# An antibody Fv against a Verrucomicrobiales magnesium transporter

The binder covers a surface of beta strands and adjoining loops, where aromatic and aliphatic side chains lie among charged groups and exposed backbone. The target is a magnesium transporter from Verrucomicrobiales, or possibly one domain of it. All structures and binding effects here are predicted by computation, not measured in a laboratory.

Target sequence: MPSLEAPSDKPYPFVYFITIKNNSNQKVKIFGRKWILTSKDGQKLVVEGEGVVGQFPEILAGEEFNYNSYHVISCDSQVGGAFFGETNNGIPIYTKIPSFELTIPKWA

Starting antibody: VH: QVQLVQSGAEVKKPGSSVKVSCKASGGSFSSDDHMISWVRQAPGQGLEWMGGITPYIDITNYAQKFQGRVTITADESTSTAYMELSSLRSEDTAVYYCARDAGNFSFYVWGQGTTVTVSS VL: DIQMTQSPSSVSTSVGDRVTITCRASQDIYTALAWYQQKPGKAPKLLIYDASNLFSGVPSRFSGSGSGTDFTLTISTLQPEDFATYYCQQGISLPLTFGGGTKVDIK

Folding the sequences together gives this model.
Amino acid sequence: MPSLEAPSDKPYPFVYFITIKNNSNQKVKIFGRKWILTSKDGQKLVVEGEGVVGQFPEILAGEEFNYNSYHVISCDSQVGGAFFGETNNGIPIYTKIPSFELTIPKWA
Amino acid sequence: QVQLVQSGAEVKKPGSSVKVSCKASGGSFSSDDHMISWVRQAPGQGLEWMGGITPYIDITNYAQKFQGRVTITADESTSTAYMELSSLRSEDTAVYYCARDAGNFSFYVWGQGTTVTVSS
Amino acid sequence: DIQMTQSPSSVSTSVGDRVTITCRASQDIYTALAWYQQKPGKAPKLLIYDASNLFSGVPSRFSGSGSGTDFTLTISTLQPEDFATYYCQQGISLPLTFGGGTKVDIK
Repeated sequence: MPSLEAPSDKPYPFVYFITIKNNSNQKVKIFGRKWILTSKDGQKLVVEGEGVVGQFPEILAGEEFNYNSYHVISCDSQVGGAFFGETNNGIPIYTKIPSFELTIPKWA
Repeated sequence: QVQLVQSGAEVKKPGSSVKVSCKASGGSFSSDDHMISWVRQAPGQGLEWMGGITPYIDITNYAQKFQGRVTITADESTSTAYMELSSLRSEDTAVYYCARDAGNFSFYVWGQGTTVTVSS
Repeated sequence: DIQMTQSPSSVSTSVGDRVTITCRASQDIYTALAWYQQKPGKAPKLLIYDASNLFSGVPSRFSGSGSGTDFTLTISTLQPEDFATYYCQQGISLPLTFGGGTKVDIK
């Protein structure tokens, strides 16, 4: 591939697809999430918010909620995060998301 | 519940510029890295994405068609985004919307639209 | 750029009818597809996100299906307030692109 003058570090939105599966025997309501993006240079960006995709999903026992989302990054990053919620009995829950990597497409 | 309120209608001459504002009310820009987008609709036509800004990190993205003519900015202190379109032509006559997605490029909040008419 | 081809461009129909609108993407967009309703003089209103998820407050007579390149919006029992123009939109890559629209008119 020829080398291009196009910016290789230009900010790019990466779309990802998430499945939240309720493996418990109780209904779960998700009320927030937190994402931590760690760039290759060690800088951290913390993104947190109420709800998921503008909603507060209630996931019945054994069921799942599927959605997509994006993050805008300016350099290669490692992504981790968590969802926060509660059971129908008010017991707090926290579910960590396995880390994954976002790599800005490049032409070299 | 967030609402987006846009500036009023404008009548412009070819070759001039227009700057449309979009103010979030009932809330401010969040700590999410979600984009505020500008979408236009010419009379009797469909919807066309022009670009957007992610205010939390101050990053803009533009559709190639508008690259060089459009400038999108945001002022987090006033929770207001702006879109400026320069070198206006008659085919730029349209309703201009700002819209906010919920982190999935699905626009769940739209401004009321700003009619821009370009005529000589 | 990803082209979104929507069909039909218009449909004449009656209250109570089942209406089906299709949308085809020029390349794989997985499930990153939204459906909007727009009435004259109004901003679009989100109906469906992620191909099949009903947005809050949207009546259950609206449903979406599909993945990859072929998607469908269905109105199971058309109501008088459903006469409008409908748009699909891909959300997988920039520039974001919309289908050409489907006008649903009273017969």

Binder residues are marked HC (heavy chain) or LC (light chain), and unmarked residues belong to the target. Numbering runs sequentially along each chain. Each candidate is built from and compared with the current lead, initially the starting antibody.

## The flanking loops and the central strand

How does HC I59L with LC F55W look for binding?

Result: Promising, as predicted binding improves. In CDR-H2, HC L59 keeps the isoleucine's contact with P11 but gives up V72. In CDR-L2, the larger ring of LC W55 reaches G54 as well as Q55. Broader coverage of that loop may explain the gain, though the substitutions are not tested separately. This candidate becomes the current lead.

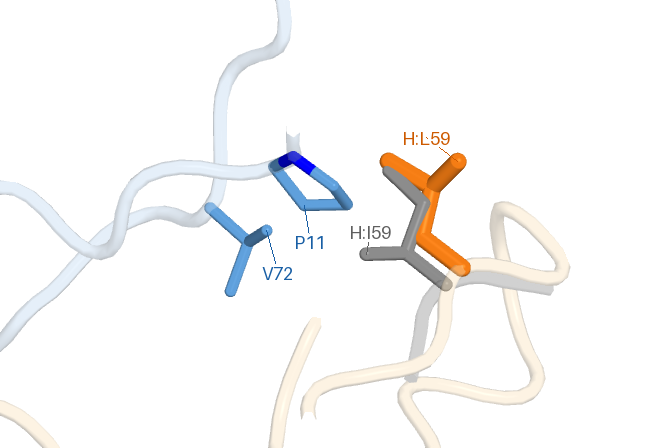
HC I59L beside P11 and V72, with the old side chain gray, the new one orange and target residues blue. Throughout, dashed lines are the polar contacts of just the one model drawn; the text counts only contacts that most of the models share.

Is HC G103R with LC N53Y likely to be harmful to binding?

Result: Yes, likely very harmful. In the current lead, HC G103 of CDR-H3 hydrogen-bonds through its backbone to S69 and Y70, while LC N53 bonds to the N66 backbone. The candidate cannot be placed reliably on the target, so its contacts are unknown. Either bulky replacement might disturb these close polar contacts, and neither is kept.

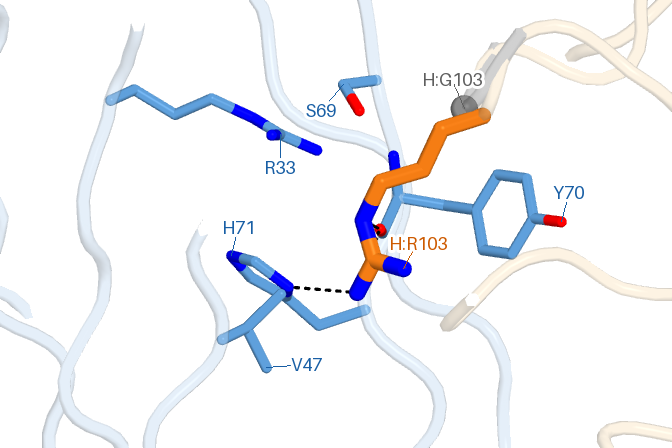
HC G103R near R33, V47, S69, Y70 and H71.

Is binding impaired by HC D32F, HC Y56R and HC G103S together?

Result: Not at all; it is predicted to be enhanced. In CDR-H1, HC F32 trades a salt bridge with R33 for a broad contact across R33, W35, V47, E48 and G49. HC S103 preserves the backbone bonds to S69 and Y70. HC R56 only grazes V72, abandoning the tyrosine's contact with L45 and bond to V46, and HC D33 shifts from V47 and H71 to V72. Burying the phenyl ring plausibly outweighs these losses. All three substitutions enter the current lead.

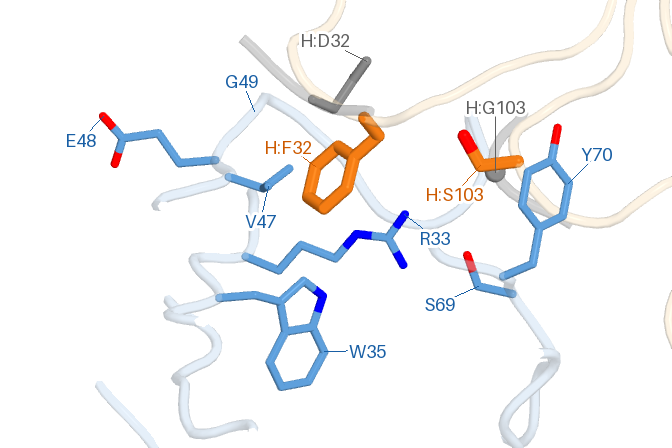
HC D32F and HC G103S with R33, W35, V47, E48, G49, S69 and Y70.

## CDR-H3 and the neighboring loops

Does the binder bind the target better with HC D101N and HC A102V?

Result: No, it is predicted to bind much worse. HC N101 still hydrogen-bonds to Y70 but no longer rests against it, and HC V102 meets V53 as the alanine does. Farther away, HC F32 loses R33 and E48, while HC D33 pairs with R33. Removing a charge and adding a branched side chain may shift how the heavy chain sits. The current lead stays.

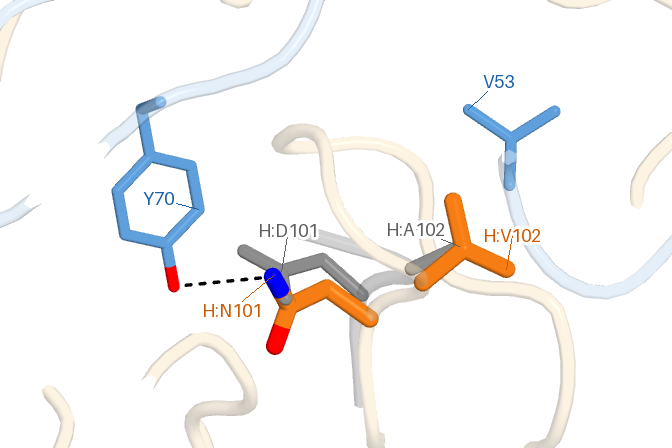
HC D101N and HC A102V beside V53 and Y70.

Any binding penalty from HC F105K with LC L54K?

Result: Yes, a large predicted penalty. HC F105 lies against P13, V15 and Y70 in the current lead, whereas LC L54 only brushes Q55. No dependable model of the new complex emerges. Putting a charge on that largely nonpolar patch is the likelier problem, though either lysine could contribute. Both are discarded.

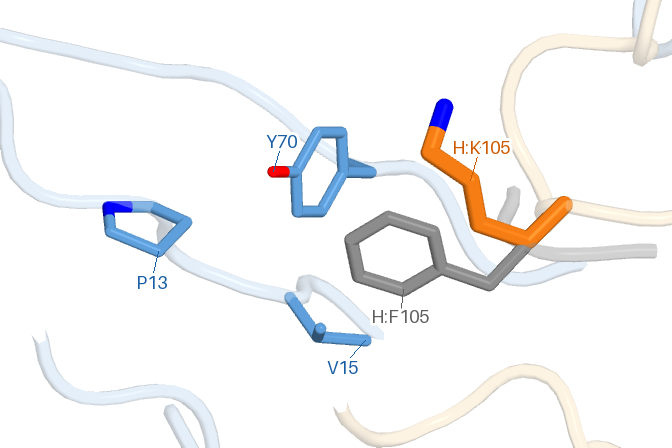
HC F105K near P13, V15 and Y70.

Might the variant with HC F32D and LC A32I be expected to bind the target more poorly?

Result: Yes, far poorer binding is expected. The aspartate recovers the R33 salt bridge but forfeits the ring's broad contact. LC I32 extends from F17 to V15 and N68, while HC F105 loses V15 and HC M35 loses its backbone bond to Y70. Lost burial and crowding by the isoleucine are both plausible causes. The pair is dropped.

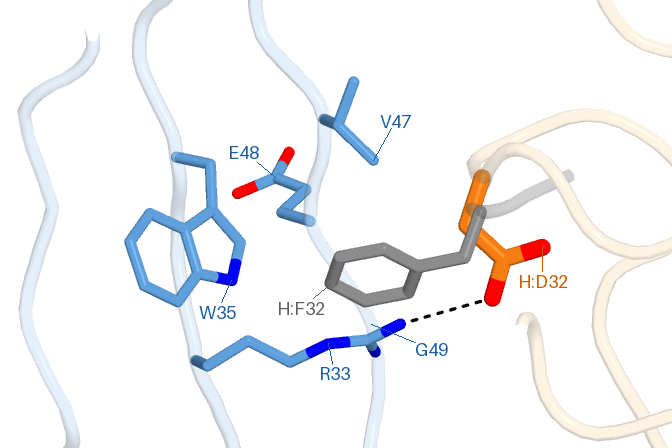
HC F32D with R33, W35, V47, E48 and G49.

How do HC F32S, HC S103Y and LC D50Y look for binding?

Result: Very poor; predicted binding deteriorates sharply. HC S32 makes no lasting contact. HC Y103 keeps its backbone bonds and reaches R33. LC Y50 spreads over F17, N66, Y67 and N68 but lacks the aspartate's hydrogen bonds to Y67 and N68. The added aromatic surface apparently cannot repay what is removed, and the current lead stands.

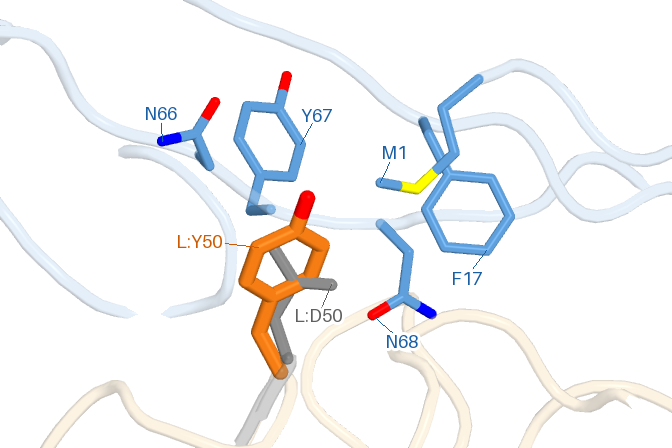
LC D50Y among M1, F17, N66, Y67 and N68.

Is HC M35A with HC N104Q likely to be harmful to binding?

Result: Yes, likely severely harmful. In the current lead, HC M35 bonds to Y70 through its backbone and HC N104 touches V53. The candidate's placement is too uncertain to reveal what changes. Alanine could in principle make the same bond, so the methionine side chain may support the loops, or glutamine may be too long. Neither is adopted.

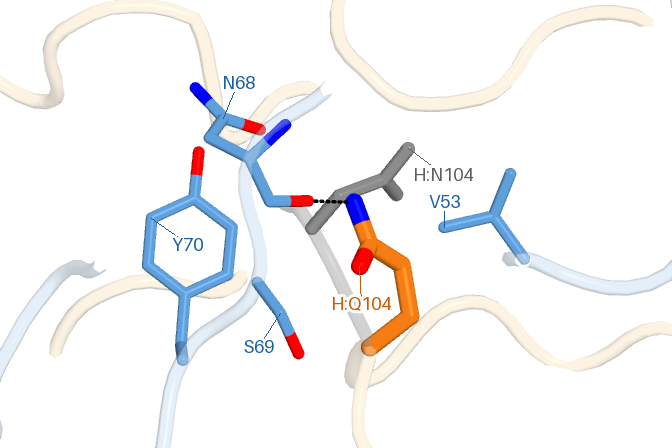
HC N104Q near V53, N68, S69 and Y70.

Is binding impaired by HC F32Y, HC S103K and HC F105W?

Result: Yes, it is predicted to be impaired. HC Y32 retains only V47 from the phenylalanine's patch, and HC S31 loses its bond to E48. HC K103 adds contact with Y70, and HC W105 covers the same residues as before. The extra hydroxyl may fit the patch badly, although the other enlargements could also displace CDR-H1. None is carried forward.

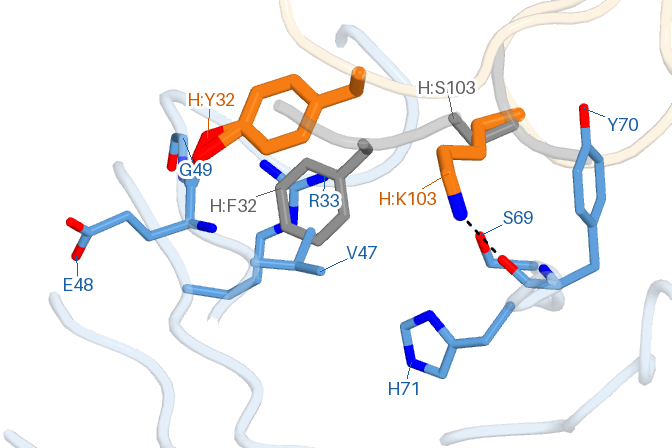
HC F32Y and HC S103K with R33, V47, E48, G49, S69, Y70 and H71.

## The surfaces around F17 and E48 to E50

Does the binder bind the target better with HC H34Y and LC Y30K?

Result: Yes, better binding is predicted. Local contacts do not explain it: HC Y34 skims Y70 as the histidine does, and LC K30 replaces tyrosine against F17. Elsewhere, HC F29 now touches E48 and pairs its backbone with that of E50, and the HC S103 hydroxyl bonds to S69. The benefit may therefore come indirectly, through loop positioning. Both substitutions join the current lead.

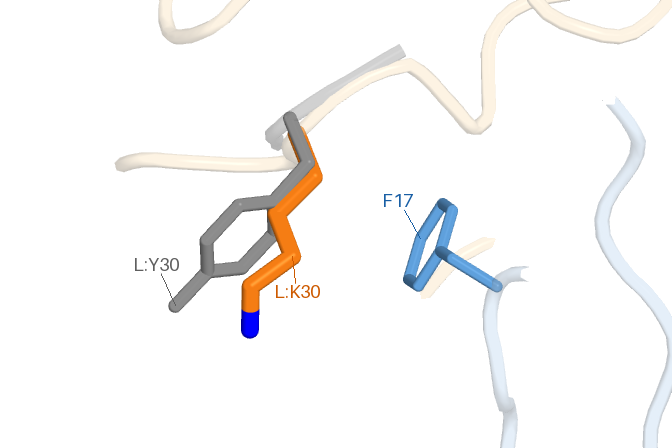
LC Y30K beside F17.

Any binding penalty from HC S103D with LC D50L?

Result: Yes, a heavy one is predicted. HC D103 gains a salt bridge with R33 but loses the hydroxyl's bonds to S69 and Y70. LC L50, like the earlier tyrosine, touches F17 and N66 through N68 without hydrogen-bonding to them. Leaving these polar groups unpaired probably costs more than the salt bridge returns. The current lead is retained.

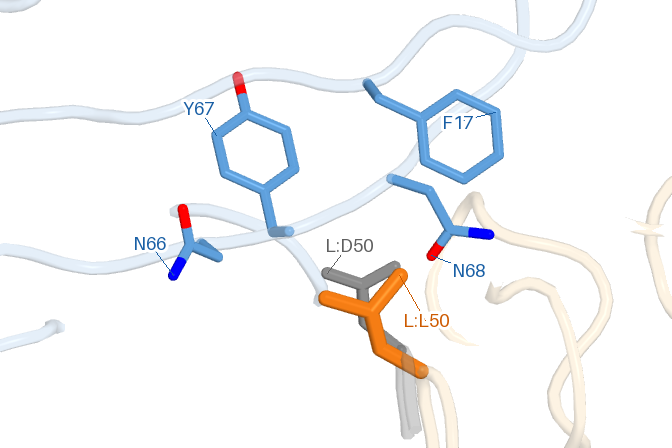
LC D50L with F17, N66, Y67 and N68.

Might the variant with HC S28G and HC S30D be expected to bind the target more poorly?

Result: No; predicted binding is similar. HC G28 gives up the serine's contact with E50, while HC D30 settles against G49, which its predecessor only brushes. These positions seem tolerant, or their effects cancel. With no clear gain, the current lead keeps both serines.

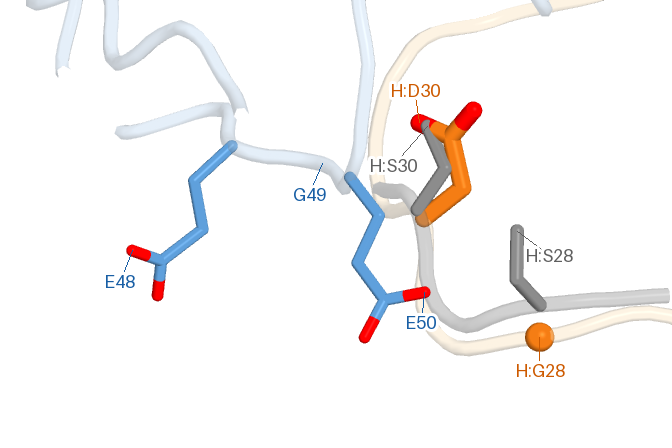
HC S28G and HC S30D near E48, G49 and E50.

How does HC F29L with HC L59V look for binding?

Result: Poor; predicted binding declines. HC L29 loses both the E48 contact and the backbone pairing with E50, which suggests that the ring helps hold CDR-H1 in place. The shorter HC V59 keeps P11 but no longer reaches K10. Both ends of this surface appear to loosen, and the candidate is set aside.

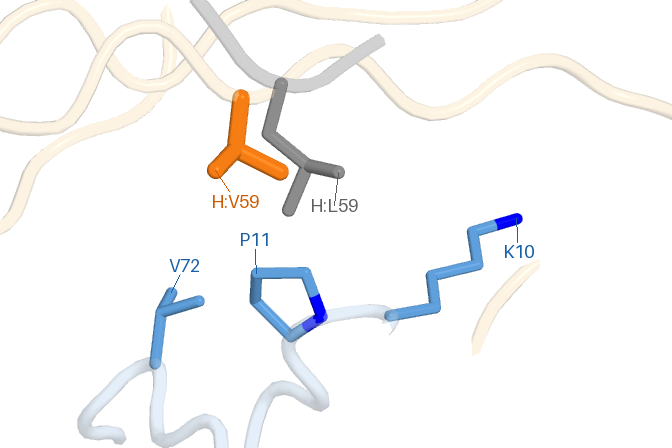
HC L59V with K10, P11 and V72.

Is HC N104E with LC T31I likely to be harmful to binding?

Result: Yes, likely very harmful. HC E104 touches N68 as well as V53, and LC I31 presses against F17, N66 and Y67, where threonine makes only glancing contact. Meanwhile, HC S103 loses its side-chain bonds to S69 and Y70. The added bulk or charge may disturb the central strand pairing. Neither substitution is kept.

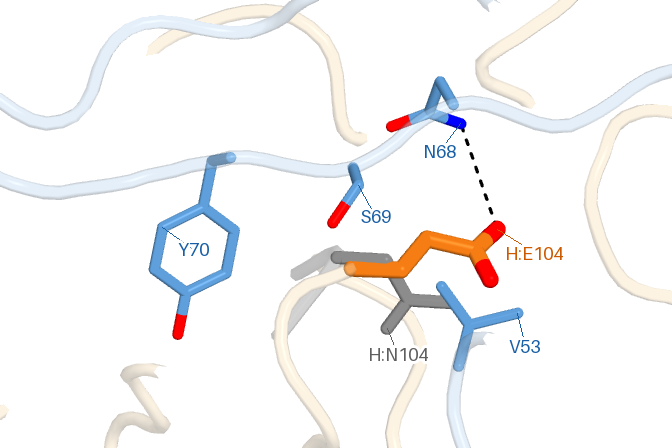
HC N104E near V53, N68, S69 and Y70.

## The R33 patch and the Y70 strand

Is binding impaired by HC F32D, HC S103G and LC T31I?

Result: Yes, the prediction is strongly impaired binding. HC D32 finds no stable partner, vacating a patch that in the current lead also includes H71. HC G103 keeps only its backbone bonds, and LC I31 again meets F17, N66 and Y67. CDR-H1 also loses its backbone pairing with E48 and E50, suggesting a wider release of that loop. The current lead remains.

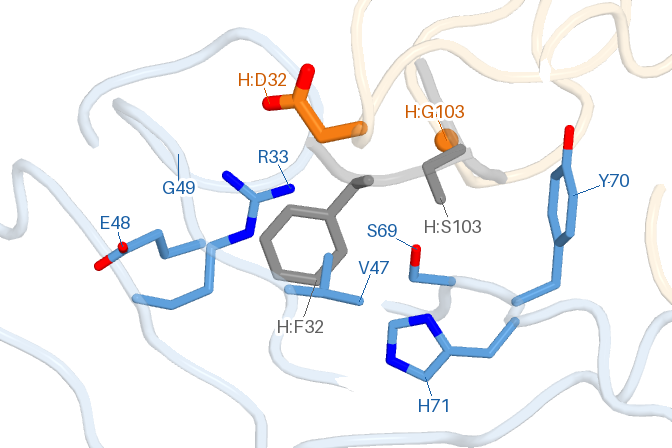
HC F32D and HC S103G with R33, V47, E48, G49, S69, Y70 and H71.

Does the binder bind the target better with HC F32L and HC S103N?

Result: No, worse binding is predicted. HC N103 reproduces the serine's hydrogen bonds, but HC L32 has no persistent contact, and the backbone pairing with E48 and E50 disappears. This points toward the leucine without isolating it: the patch seems to need a flat ring as well as hydrophobicity. The pair is not adopted.

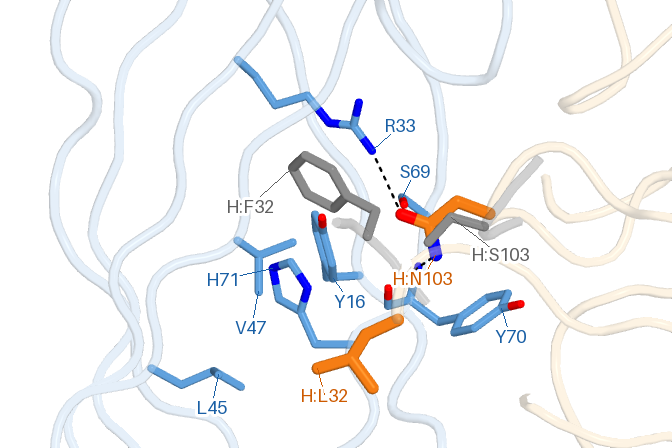
HC F32L and HC S103N near R33, L45, V47, S69, Y70 and H71.

Any binding penalty from HC S103V, LC Y49L and LC I92L?

Result: Yes, a penalty is predicted. HC V103 leans on Y70 but has no hydroxyl to bond with. In the framework, LC L49 merely grazes Q55, where tyrosine spans V53, Q55 and F65. LC L92 adds V15 to its F17 contact, but CDR-H1 again loses its backbone pairing. The losses seem to dominate, and the current lead is unchanged.

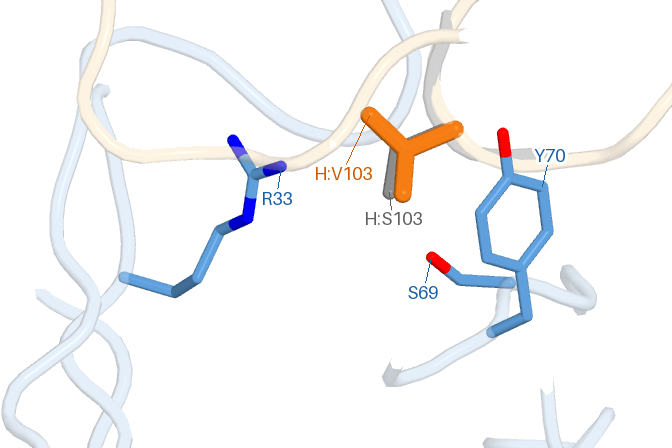
HC S103V with R33, S69 and Y70.

Might the variant with HC F32D, HC F105L and LC W55F be expected to bind the target more poorly?

Result: Yes, poorer binding is expected. HC D32 forms the R33 salt bridge and touches V47 but leaves the rest of the patch. HC L105 keeps Y70 without P13 or V15, and LC F55 loses G54. Each smaller side chain covers less of the target, which probably explains the decline. None is kept.

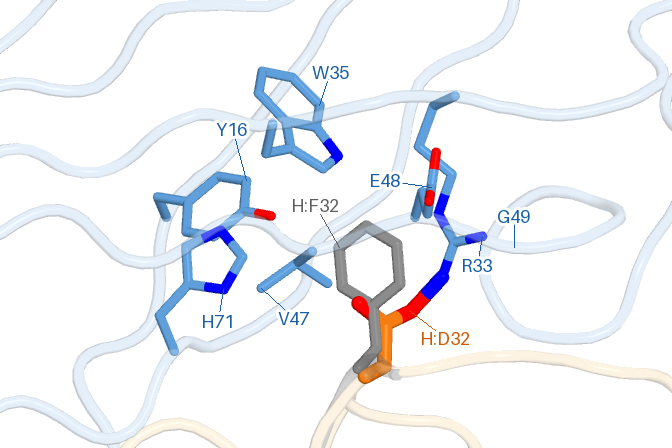
HC F32D among R33, W35, V47, E48, G49 and H71.

## What this target wants from a binder

The best design carries HC D32F, HC H34Y, HC Y56R, HC I59L, HC G103S, LC Y30K and LC F55W. It is predicted to bind far better than the starting antibody, with moderate confidence in the modelled interface.

Final antibody: VH: QVQLVQSGAEVKKPGSSVKVSCKASGGSFSSFDYMISWVRQAPGQGLEWMGGITPRIDLTNYAQKFQGRVTITADESTSTAYMELSSLRSEDTAVYYCARDASNFSFYVWGQGTTVTVSS VL: DIQMTQSPSSVSTSVGDRVTITCRASQDIKTALAWYQQKPGKAPKLLIYDASNLWSGVPSRFSGSGSGTDFTLTISTLQPEDFATYYCQQGISLPLTFGGGTKVDIK

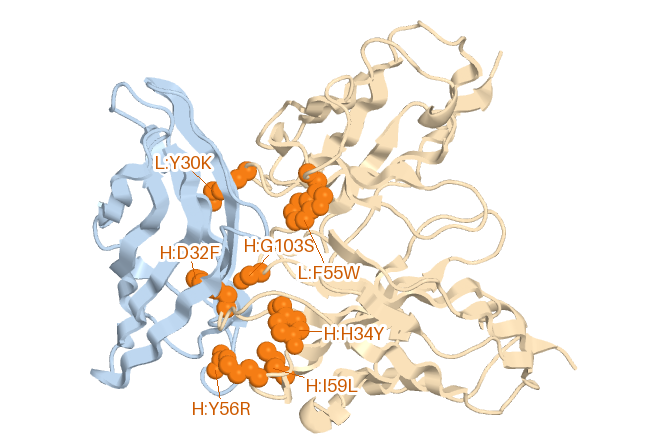
The whole final complex, with the target pale blue, the binder pale orange and side chains that differ from the start as orange spheres.

Because every candidate combines substitutions, preferences at single positions are inferences. The predictions favor phenylalanine at HC 32, covering the patch around R33, W35 and V47, with HC F29 supporting backbone pairing along E48 to E50. At the center, they favor a small hydrogen-bonding serine at HC 103 against S69 and Y70, with HC M35, HC D101, HC A102 and HC N104 left as they are.

Around this core, they favor HC F105 over P13, V15 and Y70, HC L59 at K10 and P11, and the aromatic LC Y49 and LC W55 along the V53 to Q55 loop. LC D50 supplies the polar partner for Y67 and N68.

The predictions argue against trading the HC 32 ring for a salt bridge, putting a charge at HC 105, enlarging side chains in the middle of CDR-H3 or at LC 31 and LC 32, and replacing hydrogen bonds at LC 50 with bulk.